Our starting design is a 70-residue helical minibinder, modelled with its second helix lying across a mostly helical patch of the target, an RNA polymerase sigma-70 region 2 domain-containing protein from Mycoplasmatota.

Here is the binder: MSPQIQEIEKLLRKIERKLRAGAMSRREGEAALDFAEFLINEAERDGQDPEDVREARRRLERLREMLAAQ

And here is the target: MKTEKELVNQLYTHNQEAFREIYAKYYKLVFSKINEISKDAETSKDLTQDTFIKMWTNIHTLEYNSNFKAWLMTIAKNTALDFVKTKKDVELMEEFQLDSAKFDEKIMLEYQIDLKSILNETEYMVIGLTTAFGMKRREVAEYMGKPLGTVLRVYSEAIKKIKAFYEHPTE

Co-folded model of the target and the binder:
Amino acid sequence: MKTEKELVNQLYTHNQEAFREIYAKYYKLVFSKINEISKDAETSKDLTQDTFIKMWTNIHTLEYNSNFKAWLMTIAKNTALDFVKTKKDVELMEEFQLDSAKFDEKIMLEYQIDLKSILNETEYMVIGLTTAFGMKRREVAEYMGKPLGTVLRVYSEAIKKIKAFYEHPTE
Amino acid sequence: MSPQIQEIEKLLRKIERKLRAGAMSRREGEAALDFAEFLINEAERDGQDPEDVREARRRLERLREMLAAQ
Repeated sequence: MKTEKELVNQLYTHNQEAFREIYAKYYKLVFSKINEISKDAETSKDLTQDTFIKMWTNIHTLEYNSNFKAWLMTIAKNTALDFVKTKKDVELMEEFQLDSAKFDEKIMLEYQIDLKSILNETEYMVIGLTTAFGMKRREVAEYMGKPLGTVLRVYSEAIKKIKAFYEHPTE
Repeated sequence: MSPQIQEIEKLLRKIERKLRAGAMSRREGEAALDFAEFLINEAERDGQDPEDVREARRRLERLREMLAAQ
């Protein structure tokens, strides 16, 4: 039987059988840790997949002889916390749509989001109109004089940039 | 289609969306597709429908080609 250290050494070369043994050993523990944070089983399945993908992506950064279990569980915890933080921030942005004629920059500063630094002008406007002013994307398209498909694409790109910012909050 | 195959197809669609959006580095994409391949291999080992496994592998290969073209 291979030790965990031997299996981890084989992960450095992307050995599929070593990965299978690690996945089988840790799947339930990773899922349990994530589910404690996300509190939604379907979300936890997705985040567990993300955790193992991040593990595989970043195995080359793990120092030889490091505590693999602790490292993996840190990835799991951070993956779940980042998801919950991103979801909360999006919900908060949507809550500002009702009675505001413009973005409430005070709330954005509280969360330390500088949307002007990560979004272009069109993305910034689309996000503001949908989240701060409560406009549906069809209404945004009409207001801005743009095709709906353009607004949907711009909205999707803006959300992607915001989520990427949250996934690396300390780096 | 079994739940196992359904989860693999969901993952492949997620990877495709991220690749089309430019939201994955090459390293991230390679790891994600290697993980999808691992899940497909597990489905085959578990005796899932061979036709479903072959379709998942064809989609995986198409996504590998898409990543390589970036």

Nothing here comes from a lab measurement: the structures are computed, and so is the effect of every change.

Along the binder's second helix, R27, A31, A32, D34, F35 and F38 rest against a largely aromatic and hydrophobic surface that includes the target's F19, Y23, I53 and W56. Farther along, binder E42 and R45 pair with target R20 and E17. From the first helix, binder K10 and K14 reach target D46 and D50. We compare each variant with the baseline, the best design so far.

We begin with K10Y/A23W. Binder K10 forms a salt bridge with target D46, while binder A23 sits in a loop with no steady hold on the target. For binding, the prediction is unfavorable. The variant has no reliable placement, so we cannot read new contacts from it. Tyrosine gives up the charge that suits D46, which may be the cost, but the bulky tryptophan could also disturb the loop.

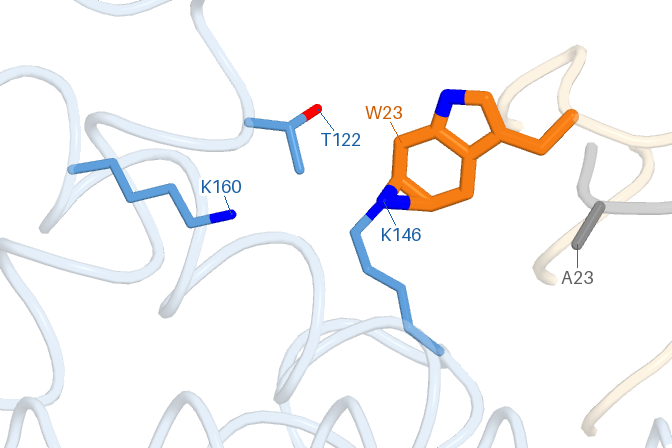
A23W with target T122, K146 and K160, using gray for the old side chain, orange for the new one and blue for the target. Throughout, dashed lines are the polar contacts of just the one model drawn; the description keeps to bonds found in a majority of the models.

Now consider E7D. Binder E7, in the first helix, lies near two like charges, the target's E42 and D46. With this change installed, we expect an equivalent binder. The shorter aspartate meets target K45 and forms a salt bridge. That sounds attractive, but exposed ion pairs compete with water and may add little. We keep the glutamate.

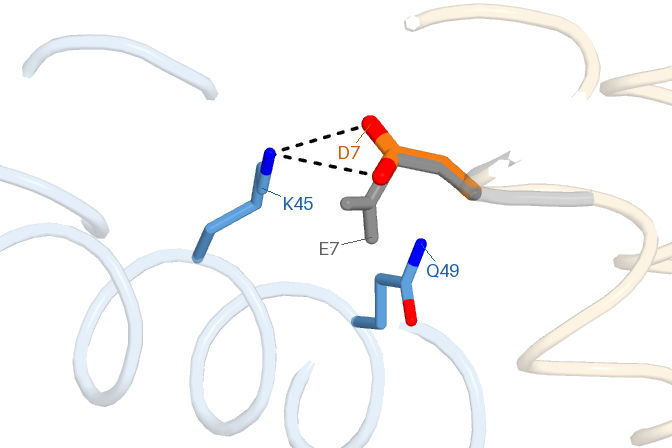
E7D with target K45 and Q49, the old binder laid onto the new pose.

R13Q is also in the first helix, where the arginine makes no lasting contact with the target. When it is introduced, predicted binding holds steady. Glutamine makes no lasting contact either, so this charge seems to matter little to the interface. The baseline stays.

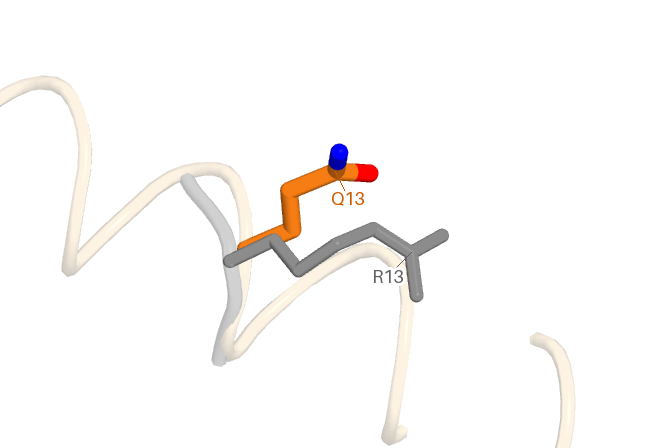
R13Q, with no target residue near enough to draw.

E30R/F35Y alters the second helix. Binder E30 has no steady partner, while F35 lies against target F19, Y23, Q49 and I53. This variant is predicted to bind far more tightly than the baseline, and we carry both changes forward.

The binder shifts its position. R30 now rests on target H14, and Y35 keeps the phenylalanine's neighbors while also reaching target F52. Other contacts appear too: binder L11 with target Q49, binder D34 with target H14, and binder E37 with target Q16. Tyrosine plausibly suits this mixed aromatic and polar patch because it retains the ring and adds a hydroxyl, while arginine offers a long side chain that can lie against histidine. Since the changes arrive together, we cannot divide the credit.

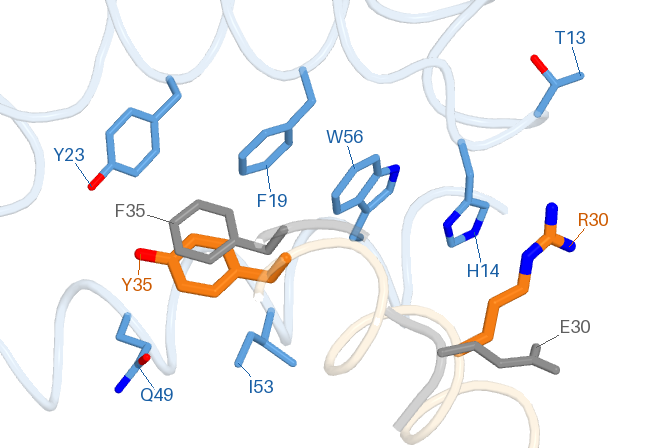
E30R/F35Y with target T13, H14, F19, Y23, Q49, I53 and W56.

Along the same helix, take E37D/E42S. Binder E37 touches target Q16, and binder E42 forms a salt bridge with target R20. After these changes, the binder is expected to hold on far more loosely, and no dependable pose emerges. Aspartate keeps the charge but shortens the reach, and serine loses both. Either could weaken this polar edge of the interface.

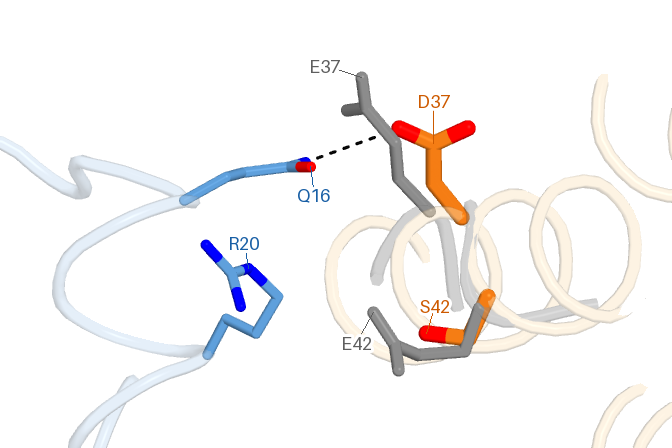
E37D/E42S with target Q16 and R20.

E61A/M66L takes us to the binder's third helix, where neither residue regularly meets the target. The computed result is essentially no effect. The pose moves, but the alanine and leucine also stay clear of the interface, which probably explains the indifference. We adopt neither.

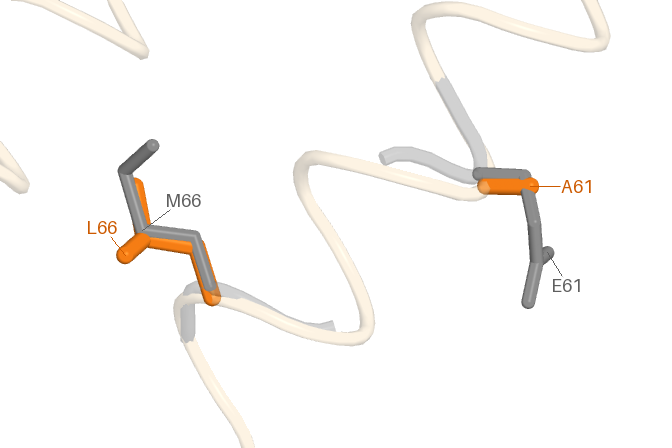
E61A/M66L, with no target residue within drawing range.

In A31G/R58A, the binder's A31 is tucked against target W56 and T57, while R58, in the third helix, has no steady contact. With this pair installed, the prediction is a much inferior binder.

G31 only grazes W56 and T57, and A58 remains off the interface. Binder R30 and D34 lose their packing against target H14, and binder E37 loses its packing against target Q16. Glycine removes a methyl group and makes a helix more flexible, so it may loosen this whole stretch. Still, we cannot exclude an effect of R58A on the binder's own fold.

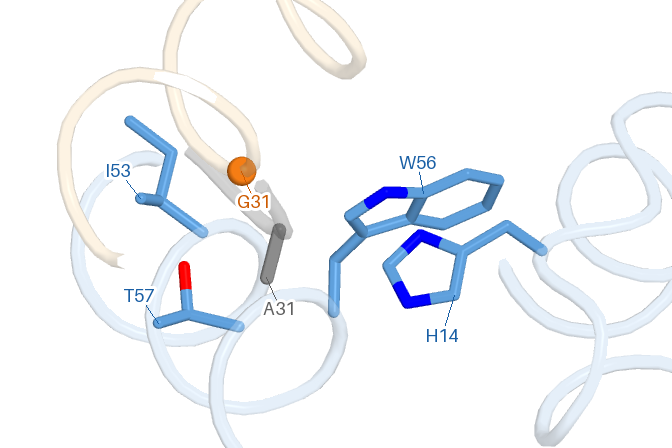
A31G with target H14, I53, W56 and T57.

Back in the first helix, we have K10Q/L11F. Binder K10 pairs with target D46, and L11 leans on target Q49. When these changes are introduced, modelled binding declines sharply, leaving no trustworthy pose. Like the earlier tyrosine, glutamine cannot supply a positive charge for D46. Phenylalanine may also crowd the space that leucine fills. Both tests of K10 include another change, so the case for its salt bridge remains suggestive.

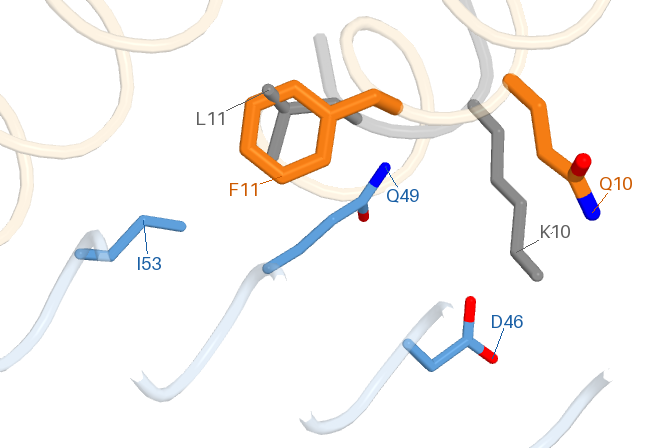
K10Q/L11F with target D46, Q49 and I53.

A31F/N41D changes the binder alanine beside target W56 and T57, along with an asparagine that hydrogen-bonds to target Q16. This variant is predicted to bind much less tightly than the baseline, and it finds no convincing seat on the target. If alanine's methyl group just fills the available space, glycine would leave a gap and phenylalanine would prop the helices apart. Aspartate could contribute too, since it adds a charge and gives up asparagine's hydrogen-bond donor.

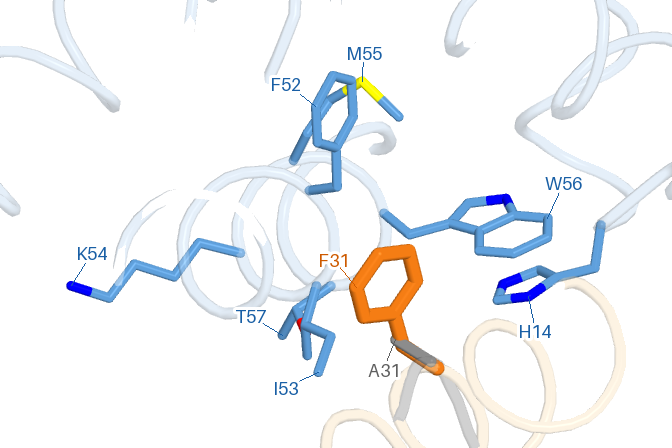
A31F laid onto the earlier design's pose, with target H14, F52, I53, K54, M55, W56 and T57.

Now we look at L11A/R45E. Binder L11 touches target Q49. Binder R45 has mixed surroundings: it forms a salt bridge with target E17 but also lies against the like-charged target R20. After these changes, the expected hold is far looser, with no reliable pose to inspect. Glutamate might suit R20, but it would face a like charge at E17, and alanine would give up much of leucine's packing. Either change could be responsible.

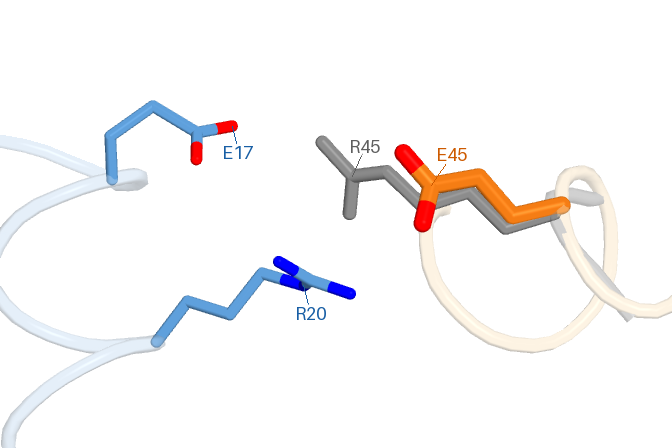
R45E laid onto the earlier design's pose, with target E17 and R20.

E42K changes only the binder glutamate that pairs with target R20. The prediction is strongly unfavorable, and the binder's placement becomes uncertain. Lysine would turn an attraction into a repulsion between positive charges. Together with the variant containing E42S, this suggests that an acid belongs here, and this time no second change clouds the comparison.

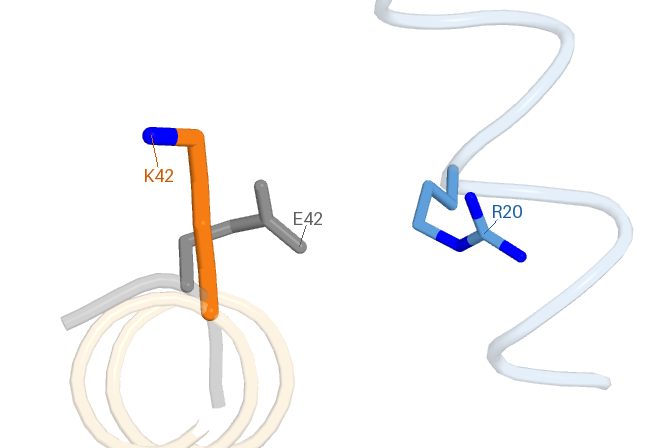
E42K with target R20.

R59Y replaces a third-helix arginine that has no steady target partner. With it installed, we expect a binder comparable to the baseline. The tyrosine finds no partner either, and an aromatic ring presumably offers little without a surface to lie on. We leave R59 in place.

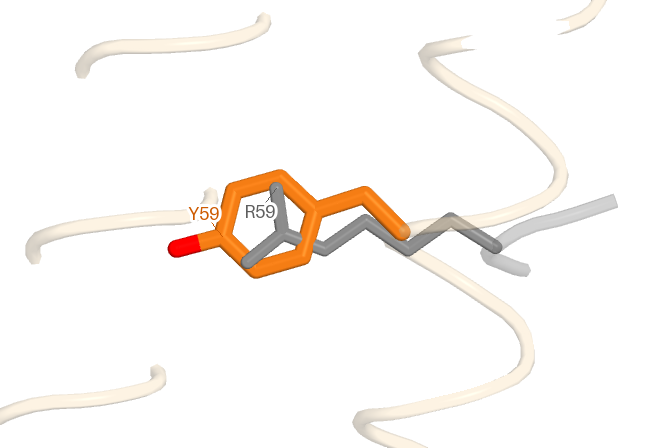
R59Y, with no target residue close enough to show.

A31L/Y35F returns to the middle of the interface. Binder A31 meets target W56 and T57, and binder Y35 sits among target F19, Y23, Q49, F52 and I53. When this pair is introduced, predicted binding falls steeply and no clear pose remains. Leucine may be too large for the alanine's space. It is tempting to blame the missing hydroxyl at position 35, but with leucine present, this variant cannot tell us what that hydroxyl is worth.

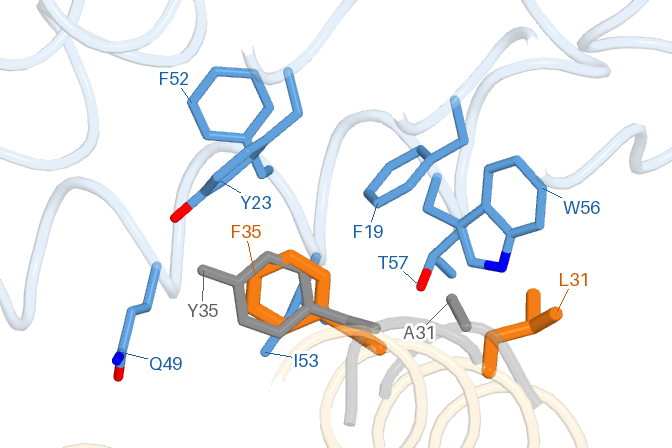
A31L/Y35F with target F19, Y23, Q49, F52, I53, W56 and T57.

In R27K/A31H, the binder's arginine lies against target T57 and H60 and hydrogen-bonds to H60, while the alanine a turn away touches target W56 and T57. This variant is computed to bind far less tightly than the baseline, without a credible pose. Lysine preserves the charge but lacks arginine's flat, hydrogen-bonding end. Histidine is another large replacement for alanine, consistent with a tight space at position 31, although every test there has included a second change.

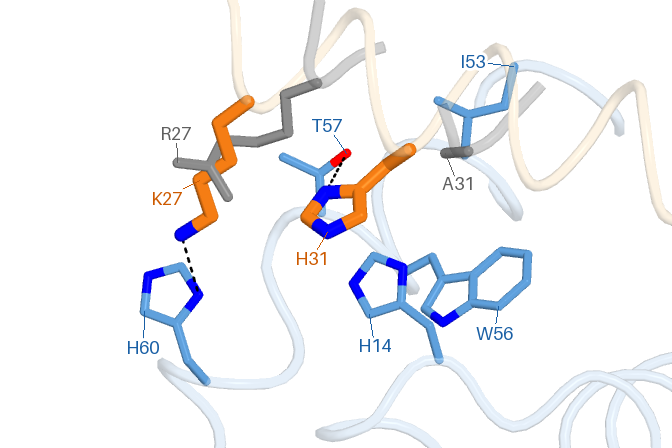
R27K/A31H with target H14, I53, W56, T57 and H60.

L39Q concerns a second-helix leucine that only brushes target Q49. After this change, the binder is predicted to hold on more tightly, and the variant becomes our baseline.

Q39 forms a hydrogen bond with target Y23. The pose shifts, with some apparent costs: binder N41 loses its hydrogen bond to target Q16, and binder E7 comes near the like charge of target D46. The likely lesson is that leucine was burying little surface against the target, whereas an amide can engage the hydroxyl of Y23 at the rim of the aromatic patch.

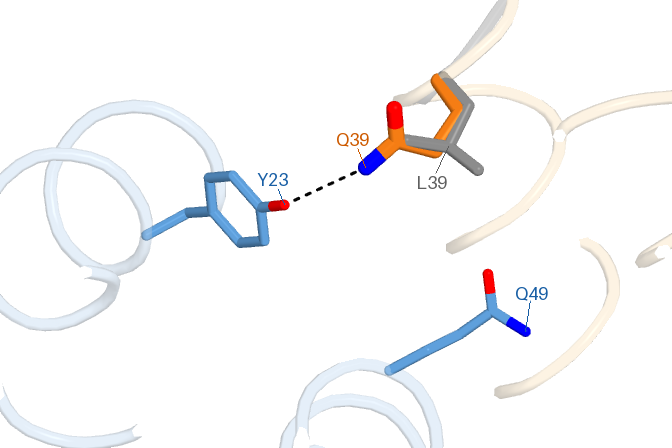
L39Q with target Y23 and Q49.

Next door is F38M. Binder F38 rests on target F19, R20 and Y23 and has a backbone hydrogen bond with target Q16. The modelled effect is strongly unfavorable.

Methionine still touches F19, R20 and Y23, but the Q16 bond is gone and the binder moves. Binder R30 and D34 lose their contacts with target H14, though D34 gains a hydrogen bond to target W56. A flat, rigid ring probably seats the helix in a way that a flexible chain cannot, even when both touch the same neighbors.

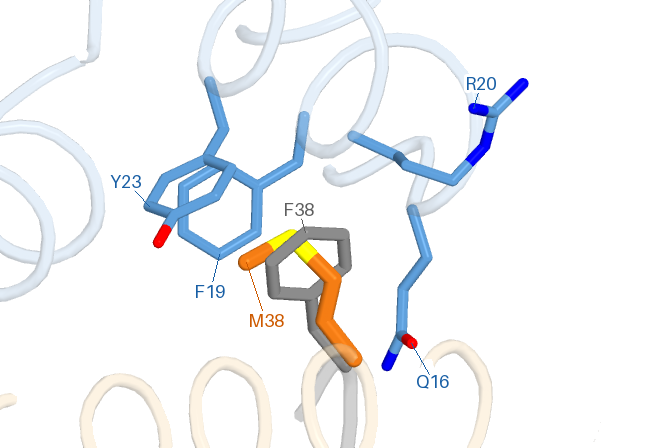
F38M with target Q16, F19, R20 and Y23.

Y35R replaces the binder tyrosine nestled among target F19, Y23, Q49, F52 and I53. With arginine installed, we expect a far inferior binder, and its position on the target is unresolved. Arginine can stack against rings, but here it would probably have to bury its charge among largely hydrophobic neighbors. Both phenylalanine and tyrosine can occupy this site in the models, which points to a need for an uncharged ring.

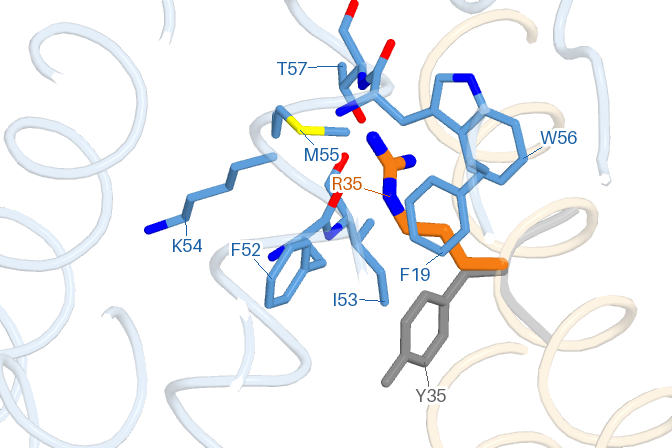
Y35R laid onto the earlier design's pose, with target F19, F52, I53, K54, M55, W56 and T57.

That leaves E30R/F35Y/L39Q as the best design overall, with a confidently modelled interface and far better predicted binding than the start.

Here is its sequence: MSPQIQEIEKLLRKIERKLRAGAMSRREGRAALDYAEFQINEAERDGQDPEDVREARRRLERLREMLAAQ

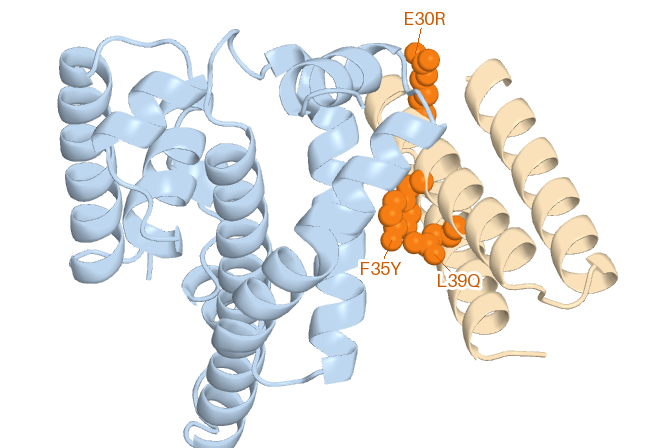
The whole final complex, with the target pale blue, the binder pale orange and the side chains that differ from the start as orange spheres.

So what does this target want? The predictions favor a helix with an aromatic center: binder Y35 against the target patch of F19, Y23, F52 and I53, and binder F38 against target F19, R20 and Y23. Beside them, they favor an acid at binder position 42 for target R20 and an amide at position 39 for target Y23. Single changes support the choices at all four positions, though they do not separate tyrosine from phenylalanine at 35.

The evidence from paired changes is less certain. It favors a small alanine at binder position 31 against target W56 and T57, and arginines at 27 and 30 for target H60 and H14. It also supports keeping binder K10, L11, E37 and R45 opposite target D46, Q49, Q16 and E17, respectively.

The predictions argue against a positive charge at binder position 35 or 42, a flexible chain in place of the ring at 38, and probably either glycine or bulk at 31. Changes confined to positions away from the target make little computed difference. What the models favor is a second helix that fits closely in the middle and meets matching polar partners around the rim.